Client: What surface does this minibinder cover on its target, a bacterial DUF3885 domain-containing protein?

The target sequence is: MKEDRQRWQKFYGSAPPVAHLLRNEIPDRWLRIHSLAETKRYPQTLDEYSILLSRHNTVATEVLGVQTRCKLFVSQYGEHPQSGIDTQDVPQLEDLTFTFFNSLVDPTEPEKRIMNIWCAPVLWSSGQFDNLIKAVADDNAPFILFASLLTGEVYHPYDGGADIFVTSSKRQSELKQQFWEWLSKSPSGL

The starting binder is: MKRYPKLNVDADDYDPDDPDDPGEMYIQLPGGYEYVPDDPEAVLSDPEAFLEALDEAEEWAEENA

Backbone model:
Amino acid sequence: MKEDRQRWQKFYGSAPPVAHLLRNEIPDRWLRIHSLAETKRYPQTLDEYSILLSRHNTVATEVLGVQTRCKLFVSQYGEHPQSGIDTQDVPQLEDLTFTFFNSLVDPTEPEKRIMNIWCAPVLWSSGQFDNLIKAVADDNAPFILFASLLTGEVYHPYDGGADIFVTSSKRQSELKQQFWEWLSKSPSGL
Amino acid sequence: MKRYPKLNVDADDYDPDDPDDPGEMYIQLPGGYEYVPDDPEAVLSDPEAFLEALDEAEEWAEENA
Repeated sequence: MKEDRQRWQKFYGSAPPVAHLLRNEIPDRWLRIHSLAETKRYPQTLDEYSILLSRHNTVATEVLGVQTRCKLFVSQYGEHPQSGIDTQDVPQLEDLTFTFFNSLVDPTEPEKRIMNIWCAPVLWSSGQFDNLIKAVADDNAPFILFASLLTGEVYHPYDGGADIFVTSSKRQSELKQQFWEWLSKSPSGL
Repeated sequence: MKRYPKLNVDADDYDPDDPDDPGEMYIQLPGGYEYVPDDPEAVLSDPEAFLEALDEAEEWAEENA
């Protein structure tokens, strides 16, 4: 685990592997795509789930690689540092081996809530995580984030789309150009 | 840039009384500084002790960094 913390810090310094904290710290290395057209957040049909999964798998494969060893980070609020990872009702996580990464106070919460971060090695492959991505899209999963510790690129699905973090503004611009159709129309990019 | 003091543990189960593998526990600060809390067992079991240890680490860093 110490080596994984050092590799993460090489790319992101003191910023933790938590998407809303990363987005606040490095907006010139961040982009967001939406899962569905017209800012629709939740899929309601099989075709909409198919569109969502296609967009998510396309973007995640571009940043993580075709069949690539990476890390899955899970963060949850807990009562204590190292409060156990809770995978109850998230069967998509039950087969993974999570190791404690670190604990911090989430500075974006008005109450000083303890956030625990867990890490598991995974192999990214298109389609492999469809059930987890669907759980995220349905607002039925904890905060999750996939990262390559070789390149420093990050894929974070949420219930409206995906956040992408990269290691240069040039790479950010290239991905915005490649995925322009899926970007938010809003000035903030949200 | 926000500072993110983080509690790190280098073993799965921190146990300072285990003579074979007690583990290491510390608060990591920006700039490569590491702060060891005075009462590590309290930090792991009492949320107020954890919050206080983070504040103490940040105060230490402001004075020594």

Consultant: It covers the target's strand from Phe100 to Val105, the loop from Ser14 to Pro16, and helical residues including Arg5, Gln9, Glu25 and Pro81. Every structure and binding outcome here comes from a computed prediction, not a measurement.

Client: How does the binder fare with Lys2Met + Leu7Pro + Asn8Asp + Phe50Tyr?

Consultant: Predicted binding is far weaker, with no reliable pose. Binder Leu7 makes a backbone hydrogen bond with target Ser103, which proline might disrupt, and Phe50 fills a largely nonpolar patch. The individual effects cannot be separated.

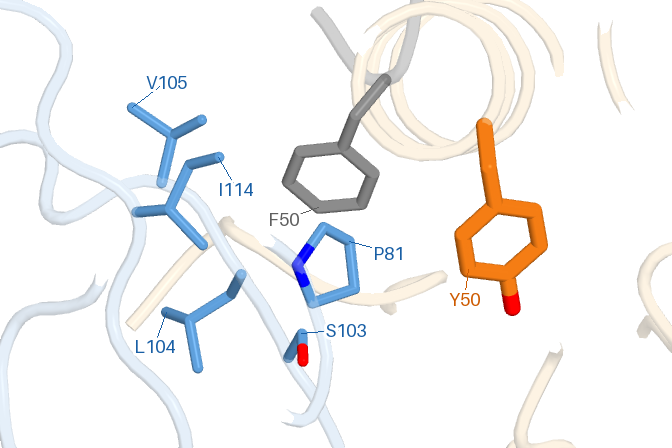
Phe50Tyr is overlaid on the earlier pose near target Pro81 and Leu104, with the old side chain gray, the new orange and target residues blue. These views use one predicted model apiece and draw its polar contacts as dashes; the description keeps to bonds found in a majority of the models.

Client: What about Met1Arg?

Consultant: It is predicted to bind better and becomes the working design. Methionine at the binder's tip rests against target Glu25. Arginine only grazes it, though their opposite charges may help, and binder Lys2 gains a backbone hydrogen bond to target Ser14.

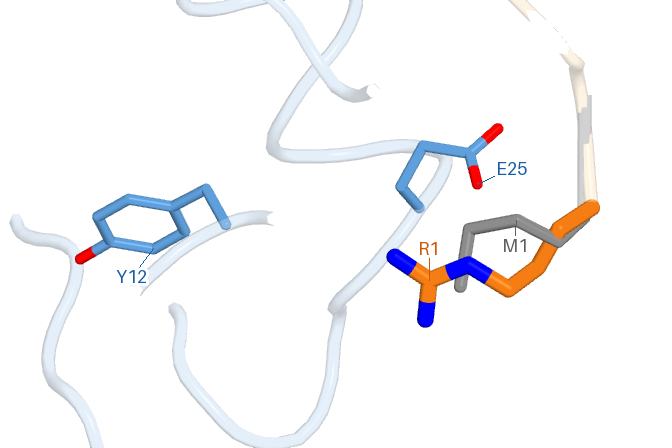
Met1Arg is shown with target Tyr12 and Glu25.

Client: And Leu44Met, in the first helix?

Consultant: This mutant is predicted to bind far worse. Binder Leu44 hydrogen-bonds to target His80 through its backbone, which methionine shares, so the contacts do not explain why the pose becomes uncertain.

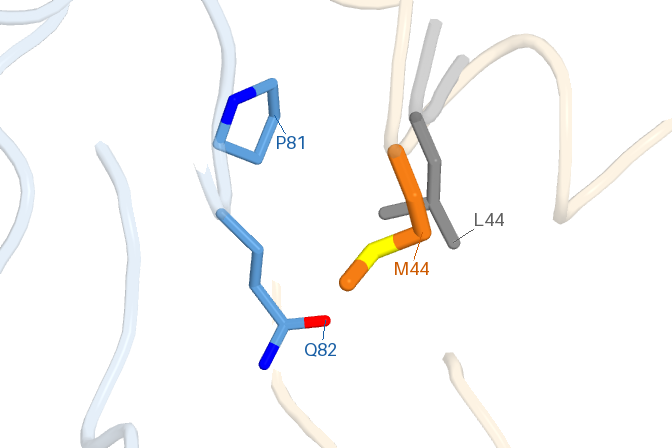
Leu44Met appears beside target Pro81 and Gln82.

Client: What does Tyr4Asn do?

Consultant: It makes predicted binding much weaker. This loop tyrosine lies against target Ser14, Ala15, Pro16, Leu21 and Pro107 and hydrogen-bonds to Glu25. Asparagine is probably too small and polar for that patch, and no dependable pose emerges.

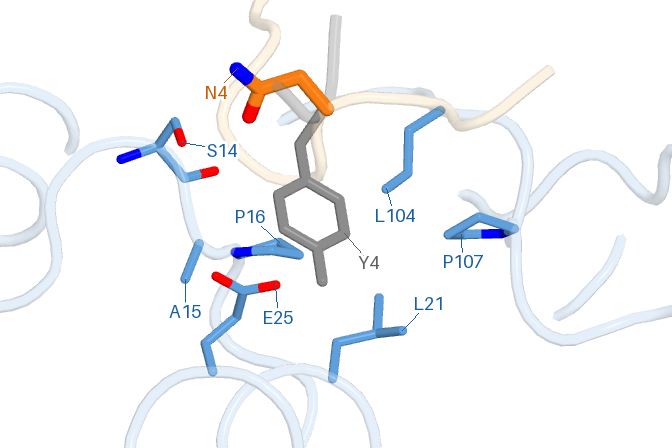
Tyr4Asn is overlaid on the earlier pose near target Pro16, Leu21 and Glu25.

Client: How about Tyr26Phe, in the second strand?

Consultant: Predicted binding is far weaker, and the binder's placement is unclear. Its Tyr26 only brushes target Arg5, so the contacts give no reason for a missing hydroxyl to matter so much.

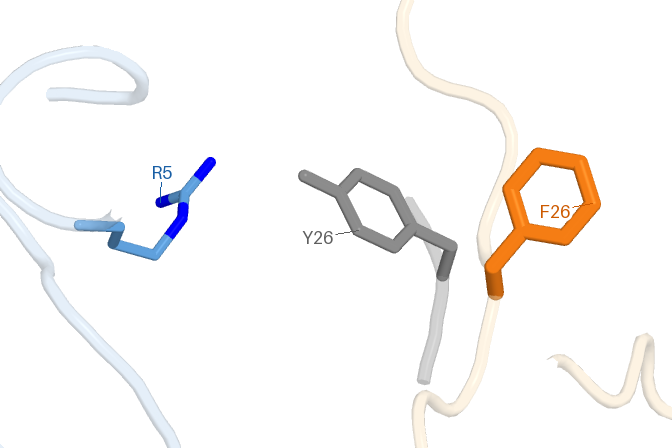
Tyr26Phe is overlaid on the earlier pose near target Arg5.

Client: What happens with Asn8Gln + Val9Phe + Phe50His?

Consultant: The mutant is predicted to bind much worse and has no trustworthy pose. Binder Asn8 hydrogen-bonds to target Asn102, and Val9 touches target Phe100. Larger residues may crowd this strand, or histidine may be too polar beside target Leu104 and Ile114.

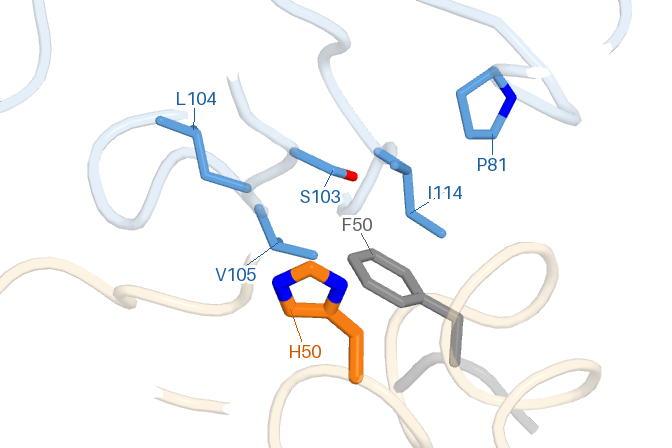
Phe50His is shown with target Pro81, Leu104 and Ile114.

Client: And Val9Asp + Phe50Tyr + Leu51Glu?

Consultant: Much weaker binding is predicted, with the pose unresolved. Binder Val9 meets target Phe100, while Leu51 skims target Val105 and Lys112. All these mutations add polarity against mostly nonpolar surface, a plausible cost.

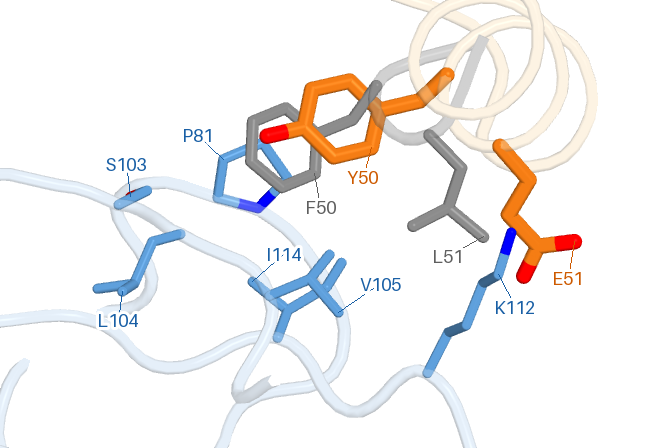
Phe50Tyr + Leu51Glu is overlaid on the earlier pose near target Val105, Lys112 and Ile114.

Client: What of Lys2Glu + Pro5Tyr + Lys6His + Leu44Phe?

Consultant: It is predicted to bind far worse and cannot be placed reliably. Binder Lys2 lies against target Glu25, which might repel glutamate, and Lys6 hydrogen-bonds to target Ser14. Any of the mutations could be responsible.

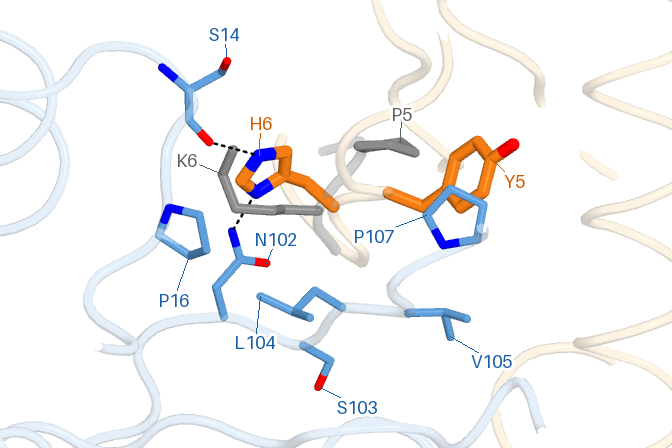
Pro5Tyr + Lys6His appears with target Ser14, Asn102 and Leu104.

Client: How does Lys2Arg + Lys6Tyr + Asn8His compare?

Consultant: Its predicted binding is far weaker. The hydrogen bonds from binder Lys6 and Asn8 to target Ser14 and Asn102 may be lost, but the new pose is too uncertain to tell.

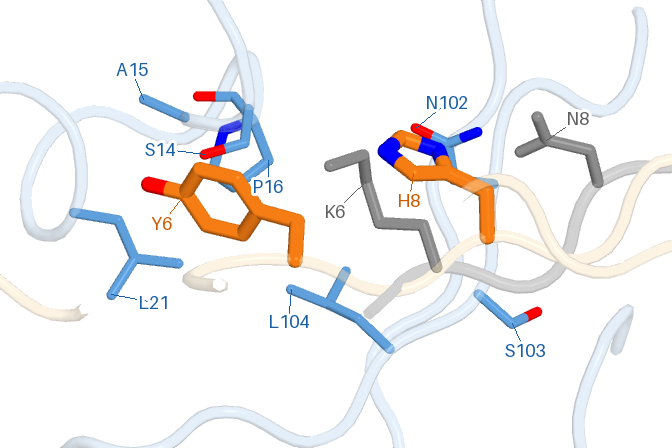
Lys6Tyr + Asn8His is overlaid on the earlier pose near target Ser14 and Asn102.

Client: And Arg1Met + Val43Pro + Leu44Phe?

Consultant: This one is predicted to bind much worse, with no clear pose. It removes the favored arginine near target Glu25, and proline may distort the binder helix beside target His80 and Pro81.

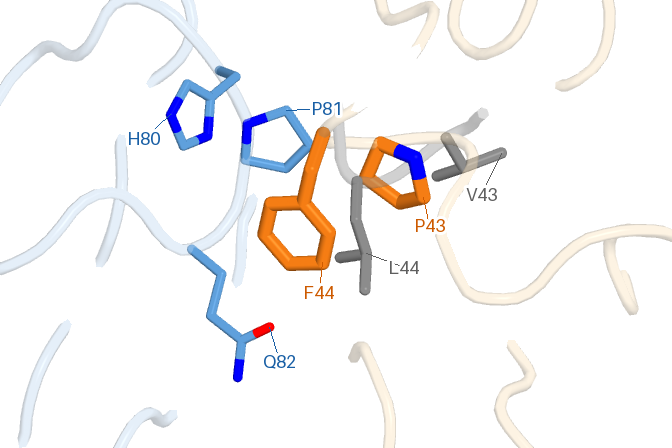
Val43Pro + Leu44Phe is overlaid on the earlier pose near target His80, Pro81 and Gln82.

Client: What does Gln28Ser do?

Consultant: Predicted binding becomes far weaker, and the pose doubtful. Gln28, on the binder's second strand, hydrogen-bonds to target Gln9, and serine is probably too short to reach.

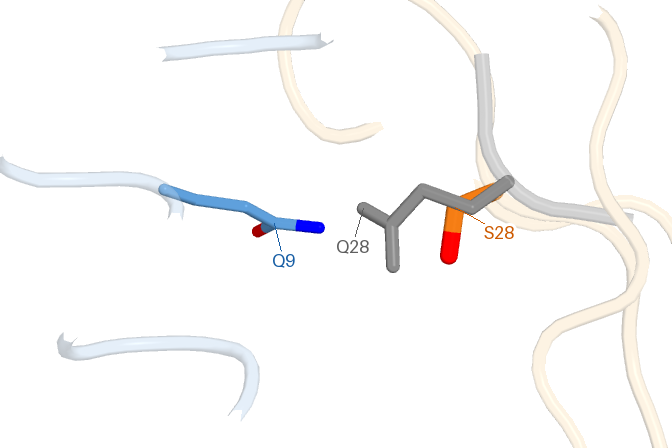
Gln28Ser is shown with target Gln9.

Client: What about Leu54Lys?

Consultant: The mutant is predicted to bind far worse, without a settled pose. Leu54, in the binder's second helix, rests on target Val105, a nonpolar partner that likely suits lysine poorly.

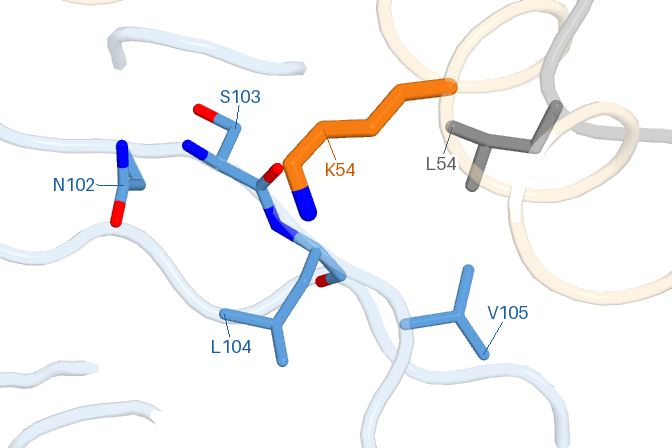
Leu54Lys is overlaid on the earlier pose near target Val105.

Client: And Arg3His + Asp10Glu + Tyr26Arg + Leu44Phe?

Consultant: Predicted binding is much weaker, with no dependable placement. Binder Asp10 forms a salt bridge with target Arg5. Lengthening it while adding an arginine near Arg5 may upset that region, though no mutation is isolated.

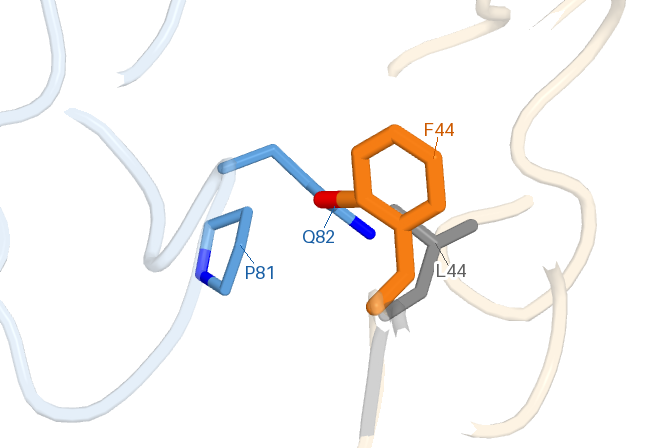
Leu44Phe appears beside target Pro81 and Gln82.

Client: What happens with Lys6Phe + Tyr14Phe + Leu44Met?

Consultant: Predicted binding is far stronger, and this becomes the working design. The pose shifts. Binder position 6 trades its hydrogen bond for a ring lying against target Ser14, Ala15, Pro16, Leu21, Glu25 and Pro107, the patch that binder Tyr4 covers in the earlier pose.

Binder Phe14 meets target Pro81, Gln82 and Phe100, whereas the tyrosine has no lasting contact. Met44 also touches target Pro81 and Phe100, and the backbones of binder Met44 and Val9 pair with target Gln82 and Ser103, respectively. Better nonpolar coverage probably helps, but the credit belongs to the combination, especially as Leu44Met alone fares badly.

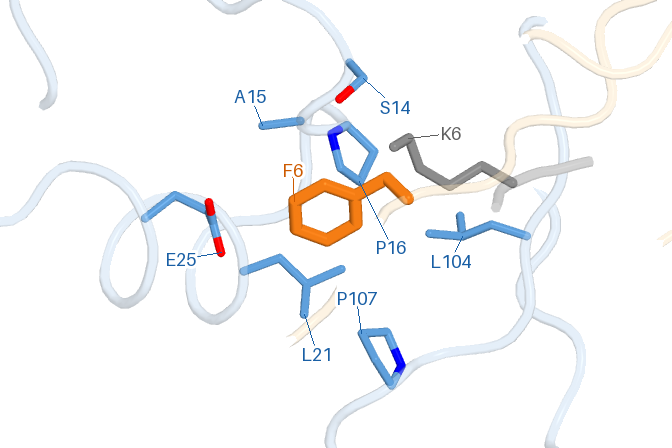
Lys6Phe is shown near target Pro16, Leu21 and Pro107, with the old binder overlaid on the new pose.

Client: How about Phe6Ile + Phe14Arg + Met44Phe?

Consultant: It is predicted to bind far worse, and its pose is unreliable. Isoleucine may cover target Pro16 and Leu21 less fully than a ring, while arginine brings charge, and phenylalanine rigid bulk, to target Pro81 and Phe100.

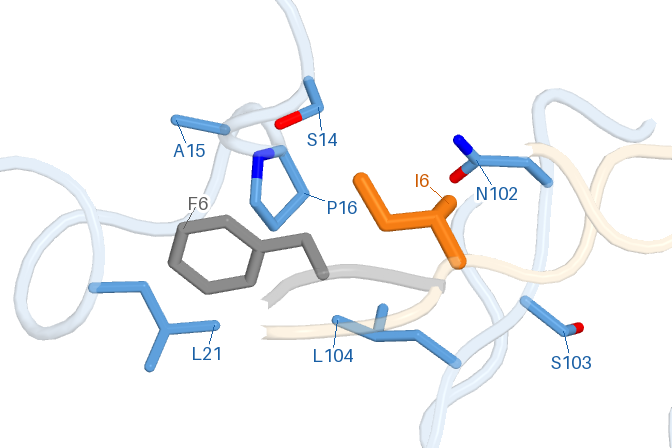
Phe6Ile is overlaid on the earlier pose near target Pro16 and Leu21.

Client: And Arg3Lys + Asp10Ala + Tyr26Phe + Asp46Glu?

Consultant: Predicted binding is stronger, so all of these enter the working design. Binder Ala10 still touches target Arg5 but gives up the salt bridge, and the other mutated residues make little or no contact before or after. Elsewhere, binder Pro5 gains contact with target Pro107 and Gln28 regains its bond to target Gln9, while Asn8 loses one to target Ser14. A small resettling may explain the gain. Tyr26Phe, costly alone, is tolerated in this setting.

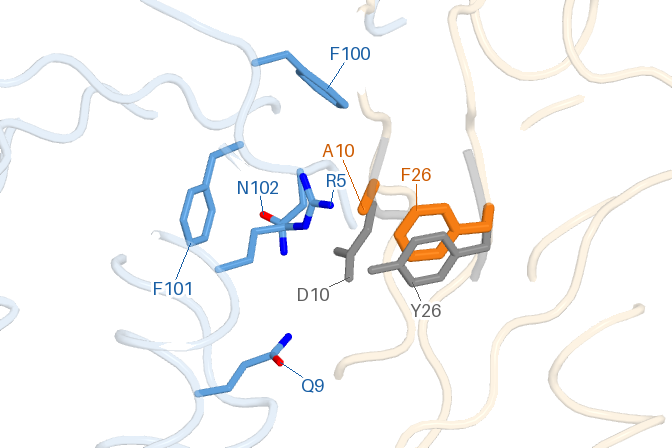
Asp10Ala + Tyr26Phe is shown with target Arg5, Gln9 and Phe100.

Client: What does Ala11Gly do?

Consultant: The mutant is predicted to bind far worse. Ala11, in the binder's first strand, sits against target Phe100 and makes a backbone hydrogen bond to target Arg5. Glycine hardly reaches either. Binder Met44 gains packing against target Gln82, but binder Pro16 loses hold of target Gln82 and Gly84. The methyl group probably both fills space and steadies the strand.

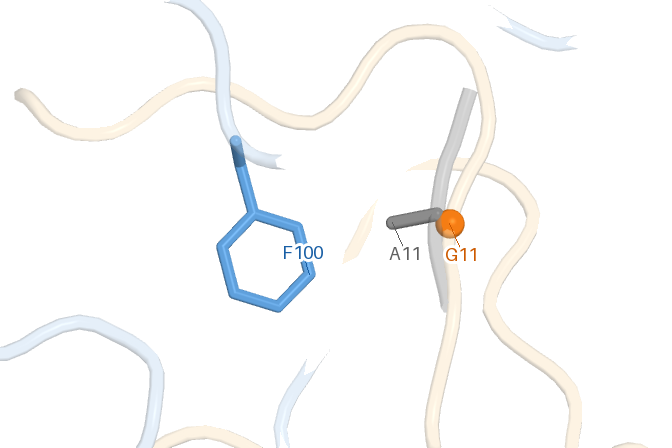
Ala11Gly appears beside target Phe100.

Client: What about Val9Asn + Phe26Gln + Gln28Glu + Pro47Asp?

Consultant: Far weaker binding is predicted, with no convincing pose. Asparagine favors strands less than valine and may loosen the backbone pairing with target Ser103, while glutamate may alter the bond to target Gln9. Neither cause is isolated.

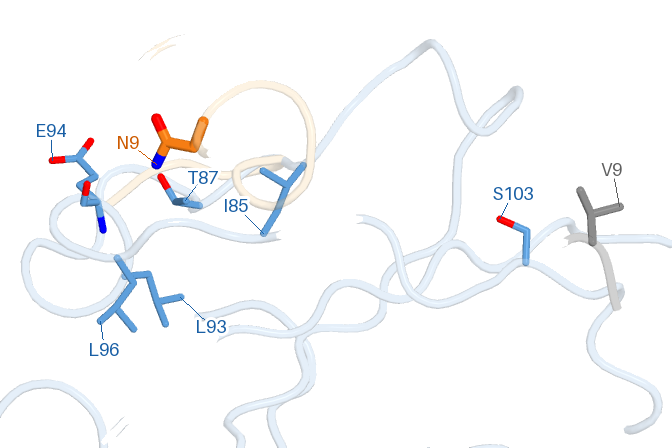
Val9Asn is overlaid on the earlier pose with target Leu96 and Ser103.

Client: Which design is best overall?

Consultant: The working design carrying Met1Arg + Arg3Lys + Lys6Phe + Asp10Ala + Tyr14Phe + Tyr26Phe + Leu44Met + Asp46Glu is predicted to bind far better than the start, with a confidently modelled interface.

Its sequence is: RKKYPFLNVAADDFDPDDPDDPGEMFIQLPGGYEYVPDDPEAVMSEPEAFLEALDEAEEWAEENA

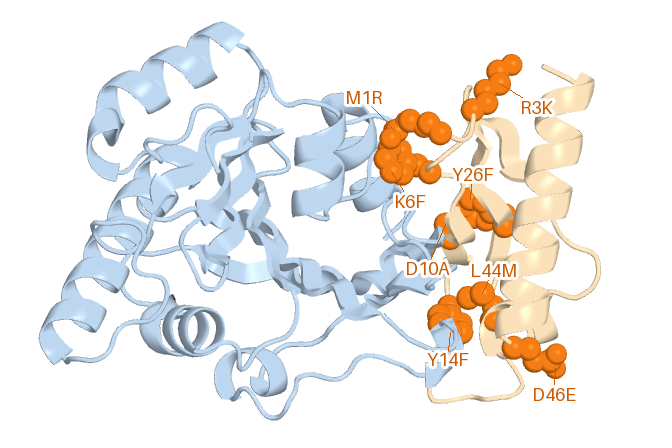
The final complex shows the target in pale blue and the binder in pale orange, with side chains that differ from the start as orange spheres.

Client: So what does this target want from a binder?

Consultant: The predictions favor nonpolar anchors: binder Phe6 against target Pro16, Leu21 and Pro107; binder Phe14 and Met44 around target Pro81 and Phe100; and binder Phe50 and Leu51 near target Ile114. They also favor binder Ala11's methyl against target Phe100, and backbone pairing with target Ser103 and Gln82.

Around these, they favor polar partners. Binder Arg1 and Asp12 form salt bridges with target Glu25 and Arg5, and binder Asn8 and Gln28 hydrogen-bond to target Asn102 and Gln9.

In the binder, they disfavor glycine at 11 and, in the earlier pose, asparagine at 4, serine at 28 and lysine at 54. Polar replacements for Phe14 or Phe50 also look unfavorable, though they appear only in combinations. Context matters, since a mutation that weakens predicted binding alone can belong to a combination that strengthens it.